User: The target is Immunity protein 53 of a polymorphic toxin system, from Actinomycetes.

Target sequence: MIRFDLAEFAAAVHRCAPRWERAGIRWTLTFGPEYDKPAAWVDCETGDSTGHLIVWTSGEAELDTADLTTGIVHPTHYDLTGPQELHTCLDELTNRLTGTV

Starting antibody Fv, each chain numbered sequentially: VH: DVQLQESGPSLVKPSQTLSLTCSVTGDSTKVYLISWIRKFPGNRLEYMGYVNNLGKTNYNPSLKSRISITRDTSKNQYYLDLNSVTTEDTATYYCANDLNFYWGQGTLVTVSA VL: DIVLTQSPATLSVTPGNSVSLSCRASQSIGYDLHWYQQKSHESPRLLIKFASILESGIPSRFSGSGSGTDFTLSINSVETEDFGMYFCQQLLKDPSTFGGGTKLEIK

Predicted starting complex, target first:
């Protein structure tokens, strides 16, 4: 069983943060409780959309984005095998918030 | 998808204002930042500045007294004004979306008497 | 401003050989370094984003590495369509800046 390092997730989020902030995208990083199946997640919001990417120490991740003007929600599940795939998830989050999906 | 297209005059006289339009097509409600970049003869690129979805602008200090970047969200258009041009402002001008790494096709502007 | 220094300015190579292009930043930019190819009369084409992420549709012979101040674009087995200009860009600090470019030309 792979144990995914949530510190690597936090580092990846902080690499994206200047990009989000320049574009006027608000973001918040949260670490969940340390028991059972620990997780961390980032929430992003614009005036038109929200995004939520959660990563568990199991390597599971879920990306949920919502278009606030239409109400359409777009969920995606990932099974991460290493920290390199975090860039893919975060890029997808950004592209969905900005309409390039 | 989102596409960017620059338009405006190809020839501007010295001391005039260079005015360009970036037209955004596709799902333009998702374009959160538009920047302007120019490429001089000799292949030097210069980032001119940007405007974001909150209306915040940021300009290259080298251009700050001469540059204005504005937007009209009802028309999905973004504008570059560069005042008091000289022949040194001859370049290919691009609009771009830095967040998603999209570039327009570019438009050559020559500043000549 | 963060200065990006690309070297060499010109690189002559025989197709089939491999090359590396350097981009050095005047201060740490973490991973915020992006590589473009630009052929005559075309818009810049993104190759690599965030130092090492290959853009979709870009051939796998392109790769990027580095962090902080020292970055490398590698092209394994250069092909004739690869000749042109290569630029690096940072988007971490305003104003965004570009390197001076490396011209890749046939030997």
């Amino acid at each position: 069983m792979i144990r995914f390092d949530l510190a690597e997730f936090a580092a990846a989020v902080h690499r994206c943060a200047p990009r989000w902030e320049r574009a006027g995208i608000r973001w918040t990083l949260t670490f969940g409780p340390e028991y059972d199946k620990p997780a961390a997640w980032v929430d992003c919001e614009t005036g038109d959309s929200t995004g939520h990417l959660i990563v568990w120490t199991s390597g599971e991740a879920e990306l949920d984005t919502a278009d606030l003007t239409t109400g359409i929600v777009h969920p995606t599940h990932y099974d991460l095998t290493g920290p390199q795939e975090l860039h893919t998830c975060l890029d997808e989050l950004t592209n969905r918030l900005t309409g390039t999906v | 998808d989102v596409q960017l297209q620059e338009s405006g005059p190809s020839l501007v006289k010295p001391s005039q204002t260079l005015s360009l339009t970036c037209s955004v097509t596709g799902d333009s409600t998702k374009v959160y930042l538009i920047s302007w970049i120019r490429k001089f003869p000799g292949n030097r690129l210069e980032y001119m500045g940007y405007v974001n979805n909150l209306g915040k602008t940021n300009y290259n200090p080298s251009l700050k007294s001469r540059i204005s970047i504005t937007r009209d969200t009802s028309k999905n258009q973004y504008y570059l004004d560069l005042n008091s041009v000289t022949t040194e402002d001859t370049a290919t001008y691009y609009c771009a979306n830095d967040l998603n790494f999209y570039w327009g096709q570019g438009t050559l502007v020559t500043v000549s008497a | 401003d963060i200065v990006l220094t690309q070297s060499p300015a010109t690189l002559s190579v025989t197709p089939g050989n491999s090359v590396s292009l350097s981009c050095r930043a005047s201060q740490s930019i973490g991973y915020d370094l992006h590589w473009y190819q630009q052929k005559s009369h075309e818009s810049p084409r993104l190759l690599i984003k965030f130092a090492s992420i290959l853009e979709s549709g870009i051939p796998s012979r392109f790769s990027g590495s580095g962090s902080g101040t020292d970055f490398t674009l590698s092209i394994n087995s250069v092909e004739t369509e690869d000749f042109g200009m290569y630029f690096c860009q940072q988007l971490l600090k305003d104003p965004s800046t570009f390197g001076g470019g490396t011209k890749l030309e046939i030997k």

Advisor: All structures and binding effects here are computed predictions, not measurements.

User: Heavy K30 grazes target D48 and T98, and light K49 forms a salt bridge with target D91. Would heavy K30->R/light K49->R strengthen binding?

Advisor: No, predicted binding stays about the same, so the starting design remains the reference. Heavy R30 gains a salt bridge to target D48 and a backbone hydrogen bond with T98, while light R49 still pairs with D91. Both edits conserve charge, which may limit their effect.

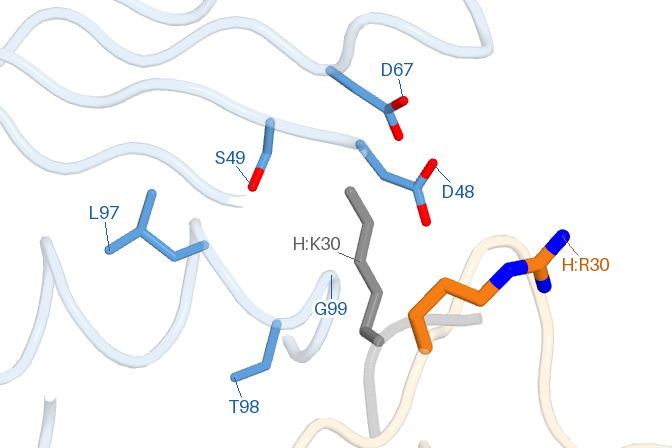
Heavy K30->R near target D48 and T98, with the old side chain gray, the new one orange and target residues blue. These views use one predicted model apiece and draw its polar contacts as dashes; some don't hold up in repeat predictions, and the text doesn't count them.

User: Heavy T29 has no steady target contact. Is heavy T29->V a help, a hindrance or neither?

Advisor: A predicted help, and this variant becomes the reference. Valine only brushes target T98, but heavy N53, L99 and N100 gain packing against target G24, I25 and T98, respectively. Replacing a hydroxyl with a methyl may help indirectly, by settling the loop.

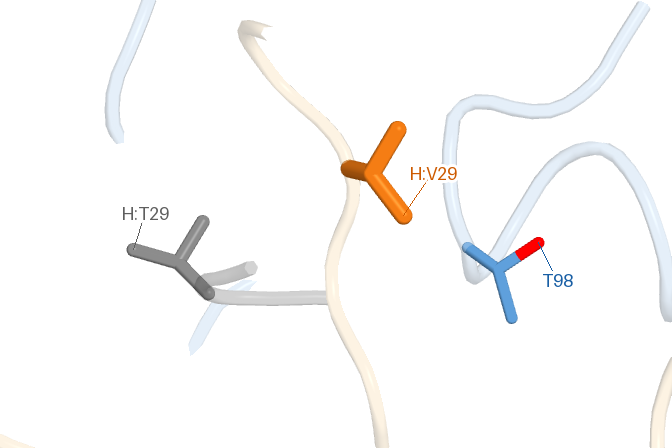
Heavy T29->V near target T98, with the old binder laid onto the new pose.

User: Heavy L99 lies against target R19, A23, I25, T94 and T98, and its backbone hydrogen-bonds to R19. With only heavy L99->I, would binding remain the same?

Advisor: Yes, roughly, in the prediction, so the reference stands. Isoleucine loses target I25, T94 and T98 but keeps the hydrogen bond and the packing against R19 and A23, which apparently suffice.

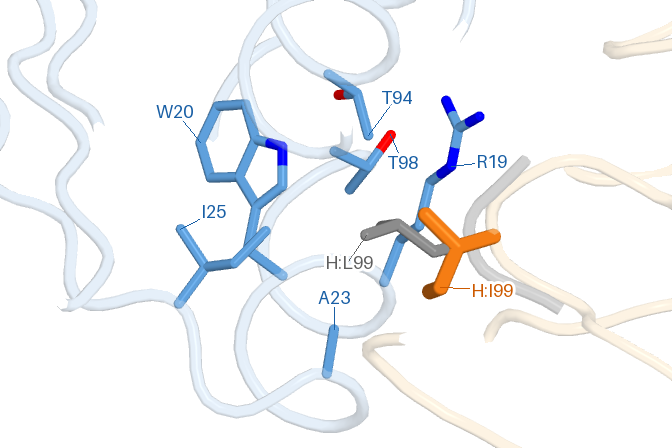
Heavy L99->I among target R19, A23, I25, T94 and T98.

User: Heavy L33 rests against target R22 and A23. Would heavy L33->W strengthen binding?

Advisor: No, predicted binding weakens sharply, and the edit is dropped. The variant cannot be placed reliably on the target, so its contacts are unknown. Tryptophan may be too bulky this close to the helix.

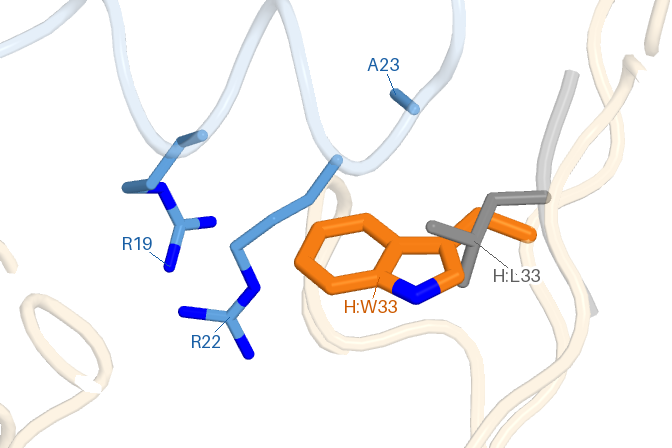
Heavy L33->W with target R19, R22 and A23.

User: In the reference, heavy K30 touches target D48 and T98, with a salt bridge to D67 and a backbone hydrogen bond to T98. What is your verdict on heavy K30->F?

Advisor: Neither help nor hindrance, as modelled, so lysine stays. Phenylalanine gives up the salt bridge but touches the same residues and keeps the backbone bond. Positive charge seems dispensable here.

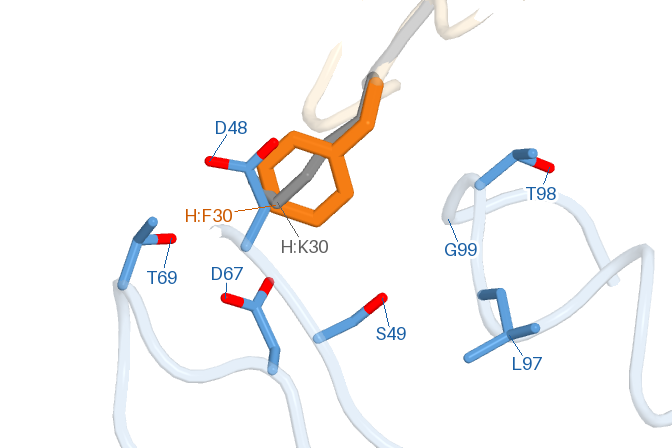
Heavy K30->F near target D48, D67 and T98.

User: Light Y31 leans on target R15. Would light Y31->Q leave binding unchanged?

Advisor: Yes, predicted binding is about level, and the reference holds. Glutamine also reaches target R15, so a ring looks unnecessary. Heavy N100 loses its hydrogen bond to target T98 at no evident cost.

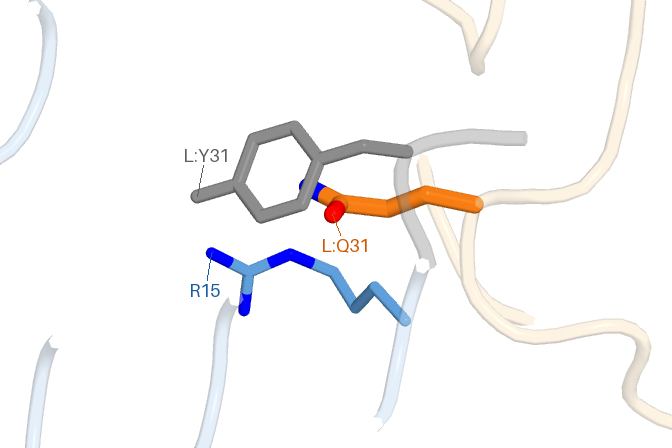
Light Y31->Q beside target R15.

User: Back to heavy L99, with its nonpolar packing and backbone bond to target R19. Would heavy L99->P make binding stronger?

Advisor: No, it is predicted to be far weaker, so leucine stays. Proline touches only target R19, and the hydrogen bond disappears. Unlike isoleucine, it lacks a backbone NH and restricts the backbone, probably distorting this CDR-H3 loop.

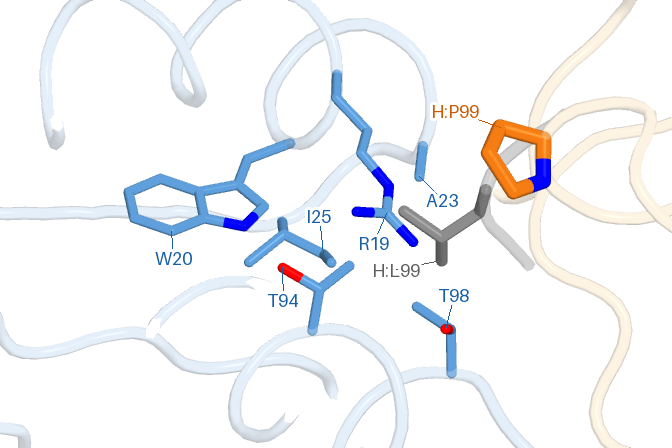
Heavy L99->P near target R19 and A23.

User: Light D94 forms a salt bridge with target R22. Does editing it along with that same leucine, as heavy L99->Q/light D94->Q, help or hinder?

Advisor: It hinders predicted binding, and both edits are dropped. Heavy Q99 keeps the backbone bond but packs only against target A23 and T98, while light Q94 touches R22 without a salt bridge. A polar amide may suit the leucine's site poorly, though this variant cannot separate the edits.

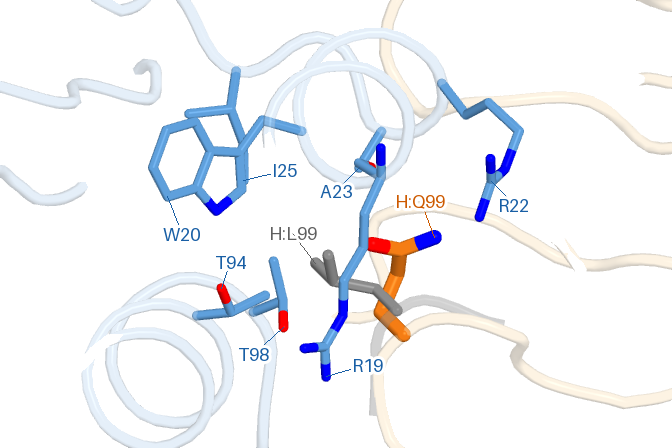
Heavy L99->Q among target R19, A23 and T98.

User: Heavy Y50 lies against target R22, and light F50 against target R19. With heavy Y50->S/light F50->R, would binding remain the same?

Advisor: No, it is expected to decrease, so the reference is kept. Serine scarcely reaches target R22, and the new arginine touches target D91 but brings positive charge close to R19. Lost aromatic packing, repulsion or both could be responsible.

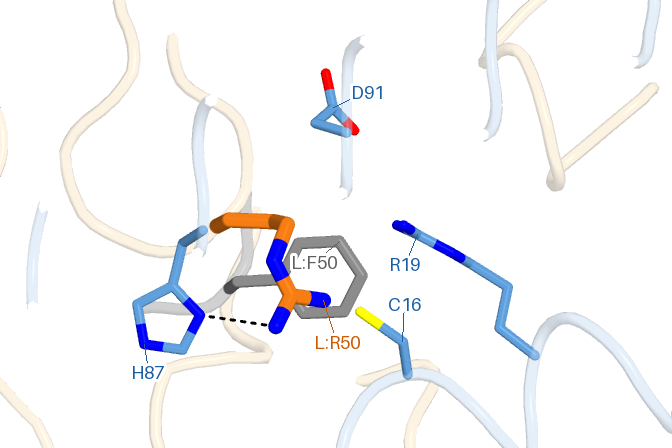
Light F50->R near target R19 and D91.

User: Heavy N53 contacts target G24, and light I53 contacts target H87. Would heavy N53->K/light I53->L strengthen binding?

Advisor: No, computed binding stays about the same, and neither edit is kept. Lysine trades target G24 for a hydrogen bond to the T46 backbone, and leucine still meets H87. These look like even exchanges.

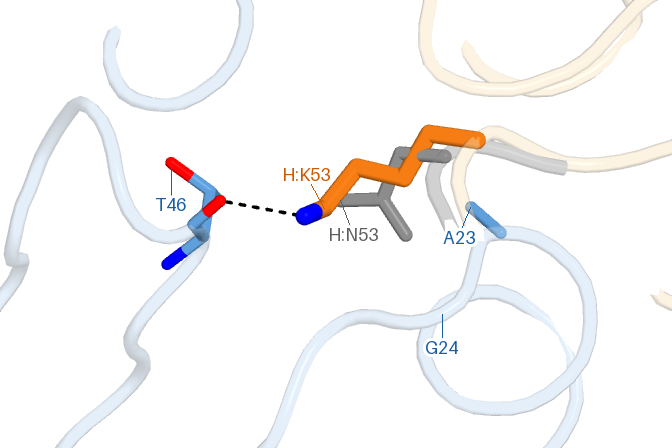
Heavy N53->K near target G24 and T46.

User: Light L91 only skims target R22. How would you judge light L91->Y?

Advisor: A help in the prediction, making this the new reference. Tyrosine packs against target R19 and R22 and adds a hydrogen bond to R22 involving backbone. Heavy F101 now meets R19, heavy D98 takes over the backbone bond to R19 from heavy L99, and that leucine trades target T98 for W20. A broad ring plausibly suits the arginines' long stems and flat, charged ends.

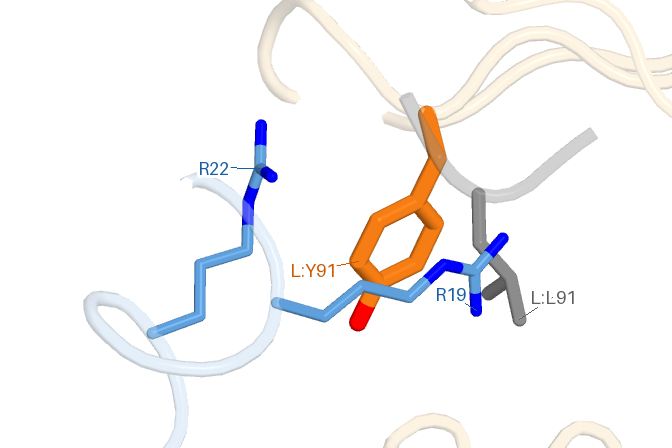
Light L91->Y beside target R19 and R22.

User: Heavy L33 sits against target R22 and A23, while heavy N52 touches A23 and hydrogen-bonds to the R22 backbone. Would heavy L33->D/N52->Y leave binding as it is?

Advisor: No, predicted binding falls steeply, so the reference stands. No trustworthy bound arrangement emerges. Burying a charge or crowding the helix with tyrosine could each be the cause.

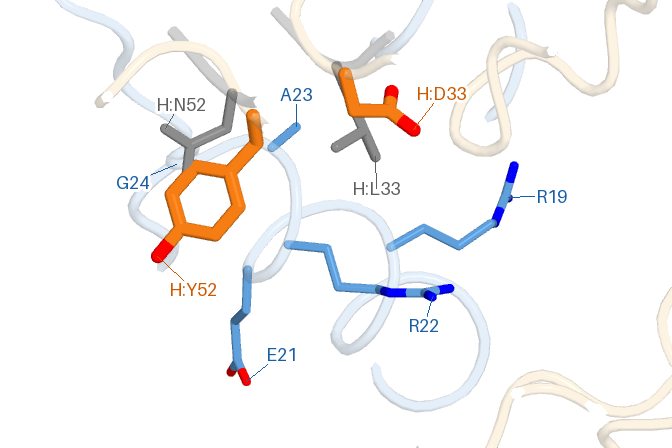
Heavy L33->D/N52->Y with target R19, R22 and A23.

User: Heavy Y32 touches target I25, T46, L97 and T98, and hydrogen-bonds to T46, S49 and the L97 backbone. Heavy I34 has no steady target contact. Would heavy Y32->F/I34->L strengthen binding?

Advisor: Yes, it is predicted to get stronger, and both edits enter the reference. Phenylalanine loses the hydrogen bonds but retains packing against target I25, T46 and T98, and heavy K30 gains a salt bridge to target D48. Heavy L34 still makes no steady contact. The hydroxyl may not repay the cost of shedding water, or leucine may reshape the loop's support; neither edit can be credited alone.

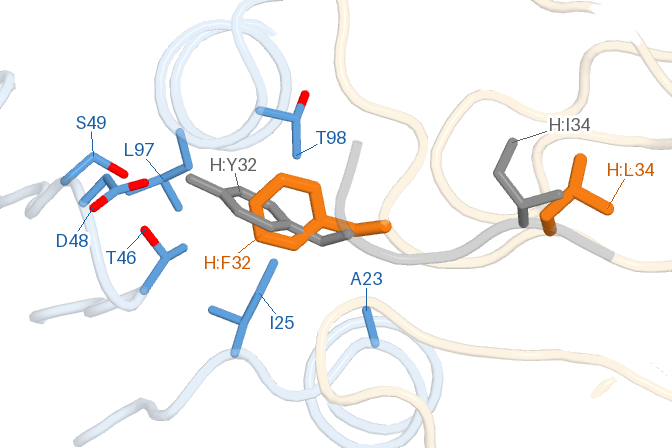
Heavy Y32->F/I34->L near target I25, T46 and T98.

User: Light D94 still has its salt bridge to target R22. Is light D94->P a help, a hindrance or neither?

Advisor: Neither, by the prediction, so aspartate stays. Proline rests against target R22 instead, suggesting the salt bridge is optional. That casts suspicion on heavy L99->Q in the earlier pair, although the reference has since changed.

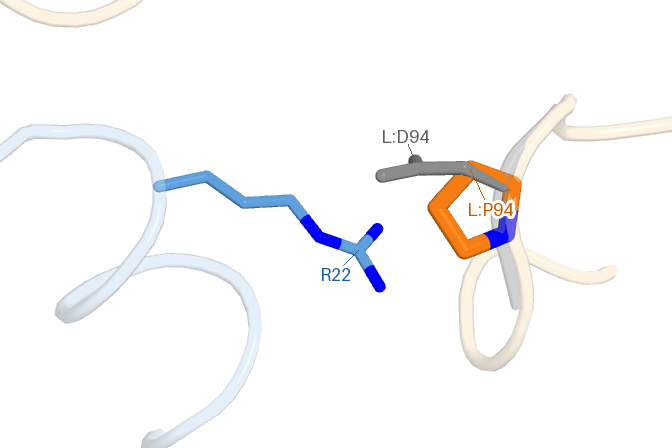
Light D94->P beside target R22.

User: Heavy L33 now contacts target R19, R22 and A23. If heavy L33->R were the only difference, would binding hold steady?

Advisor: No, modelled binding drops greatly, and the edit is discarded. The variant's placement is too uncertain to assign contacts. A long, positive side chain probably fits badly beside the target's arginines.

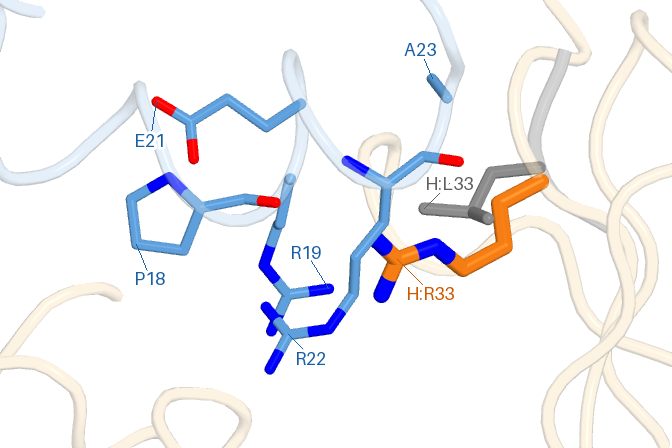
Heavy L33->R near target R19, R22 and A23, with the variant laid onto the earlier design's pose.

User: Heavy Y50 still lies against target R22. Would heavy Y50->E strengthen binding?

Advisor: No, it is predicted to weaken, so tyrosine stays. Glutamate forms a salt bridge with target R22, but light L92 loses its backbone hydrogen bond to that residue. Consistent with the serine variant, the ring's packing seems worth more than a charge pair.

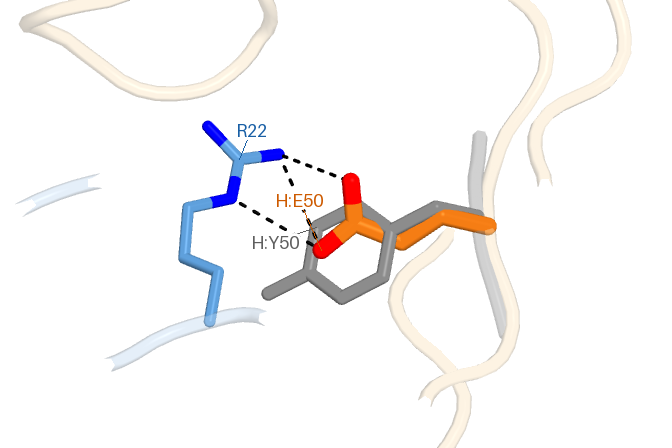
Heavy Y50->E beside target R22.

User: Which design is best overall, and what does this target want?

Advisor: The best carries heavy T29->V/Y32->F/I34->L and light L91->Y. It is predicted to bind far better than the start, with a confidently modelled interface.

Final sequence: VH: DVQLQESGPSLVKPSQTLSLTCSVTGDSVKVFLLSWIRKFPGNRLEYMGYVNNLGKTNYNPSLKSRISITRDTSKNQYYLDLNSVTTEDTATYYCANDLNFYWGQGTLVTVSA VL: DIVLTQSPATLSVTPGNSVSLSCRASQSIGYDLHWYQQKSHESPRLLIKFASILESGIPSRFSGSGSGTDFTLSINSVETEDFGMYFCQQYLKDPSTFGGGTKLEIK

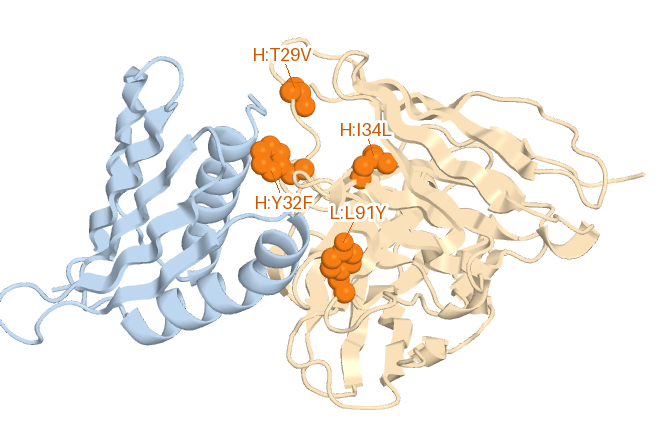
The final complex, with the target pale blue, the binder pale orange and side chains differing from the start as orange spheres.

The predictions favor nonpolar and aromatic packing around target R19, R22 and A23: leucine at heavy 33, leucine or isoleucine at heavy 99, and tyrosine at heavy 50 and light 91. Heavy N52 and light L92 add hydrogen bonds to R22. They also favor valine at heavy 29, and heavy F32, facing target I25, T46 and T98, together with heavy L34. Heavy 30 and light 31 and 94 tolerate quite different side chains.

They disfavor bulk or charge at heavy 33, proline at heavy 99, and trading the heavy Y50 ring for a salt bridge. Glutamine at heavy 99 and arginine at light 50 are also suspect, though each appears only alongside another edit.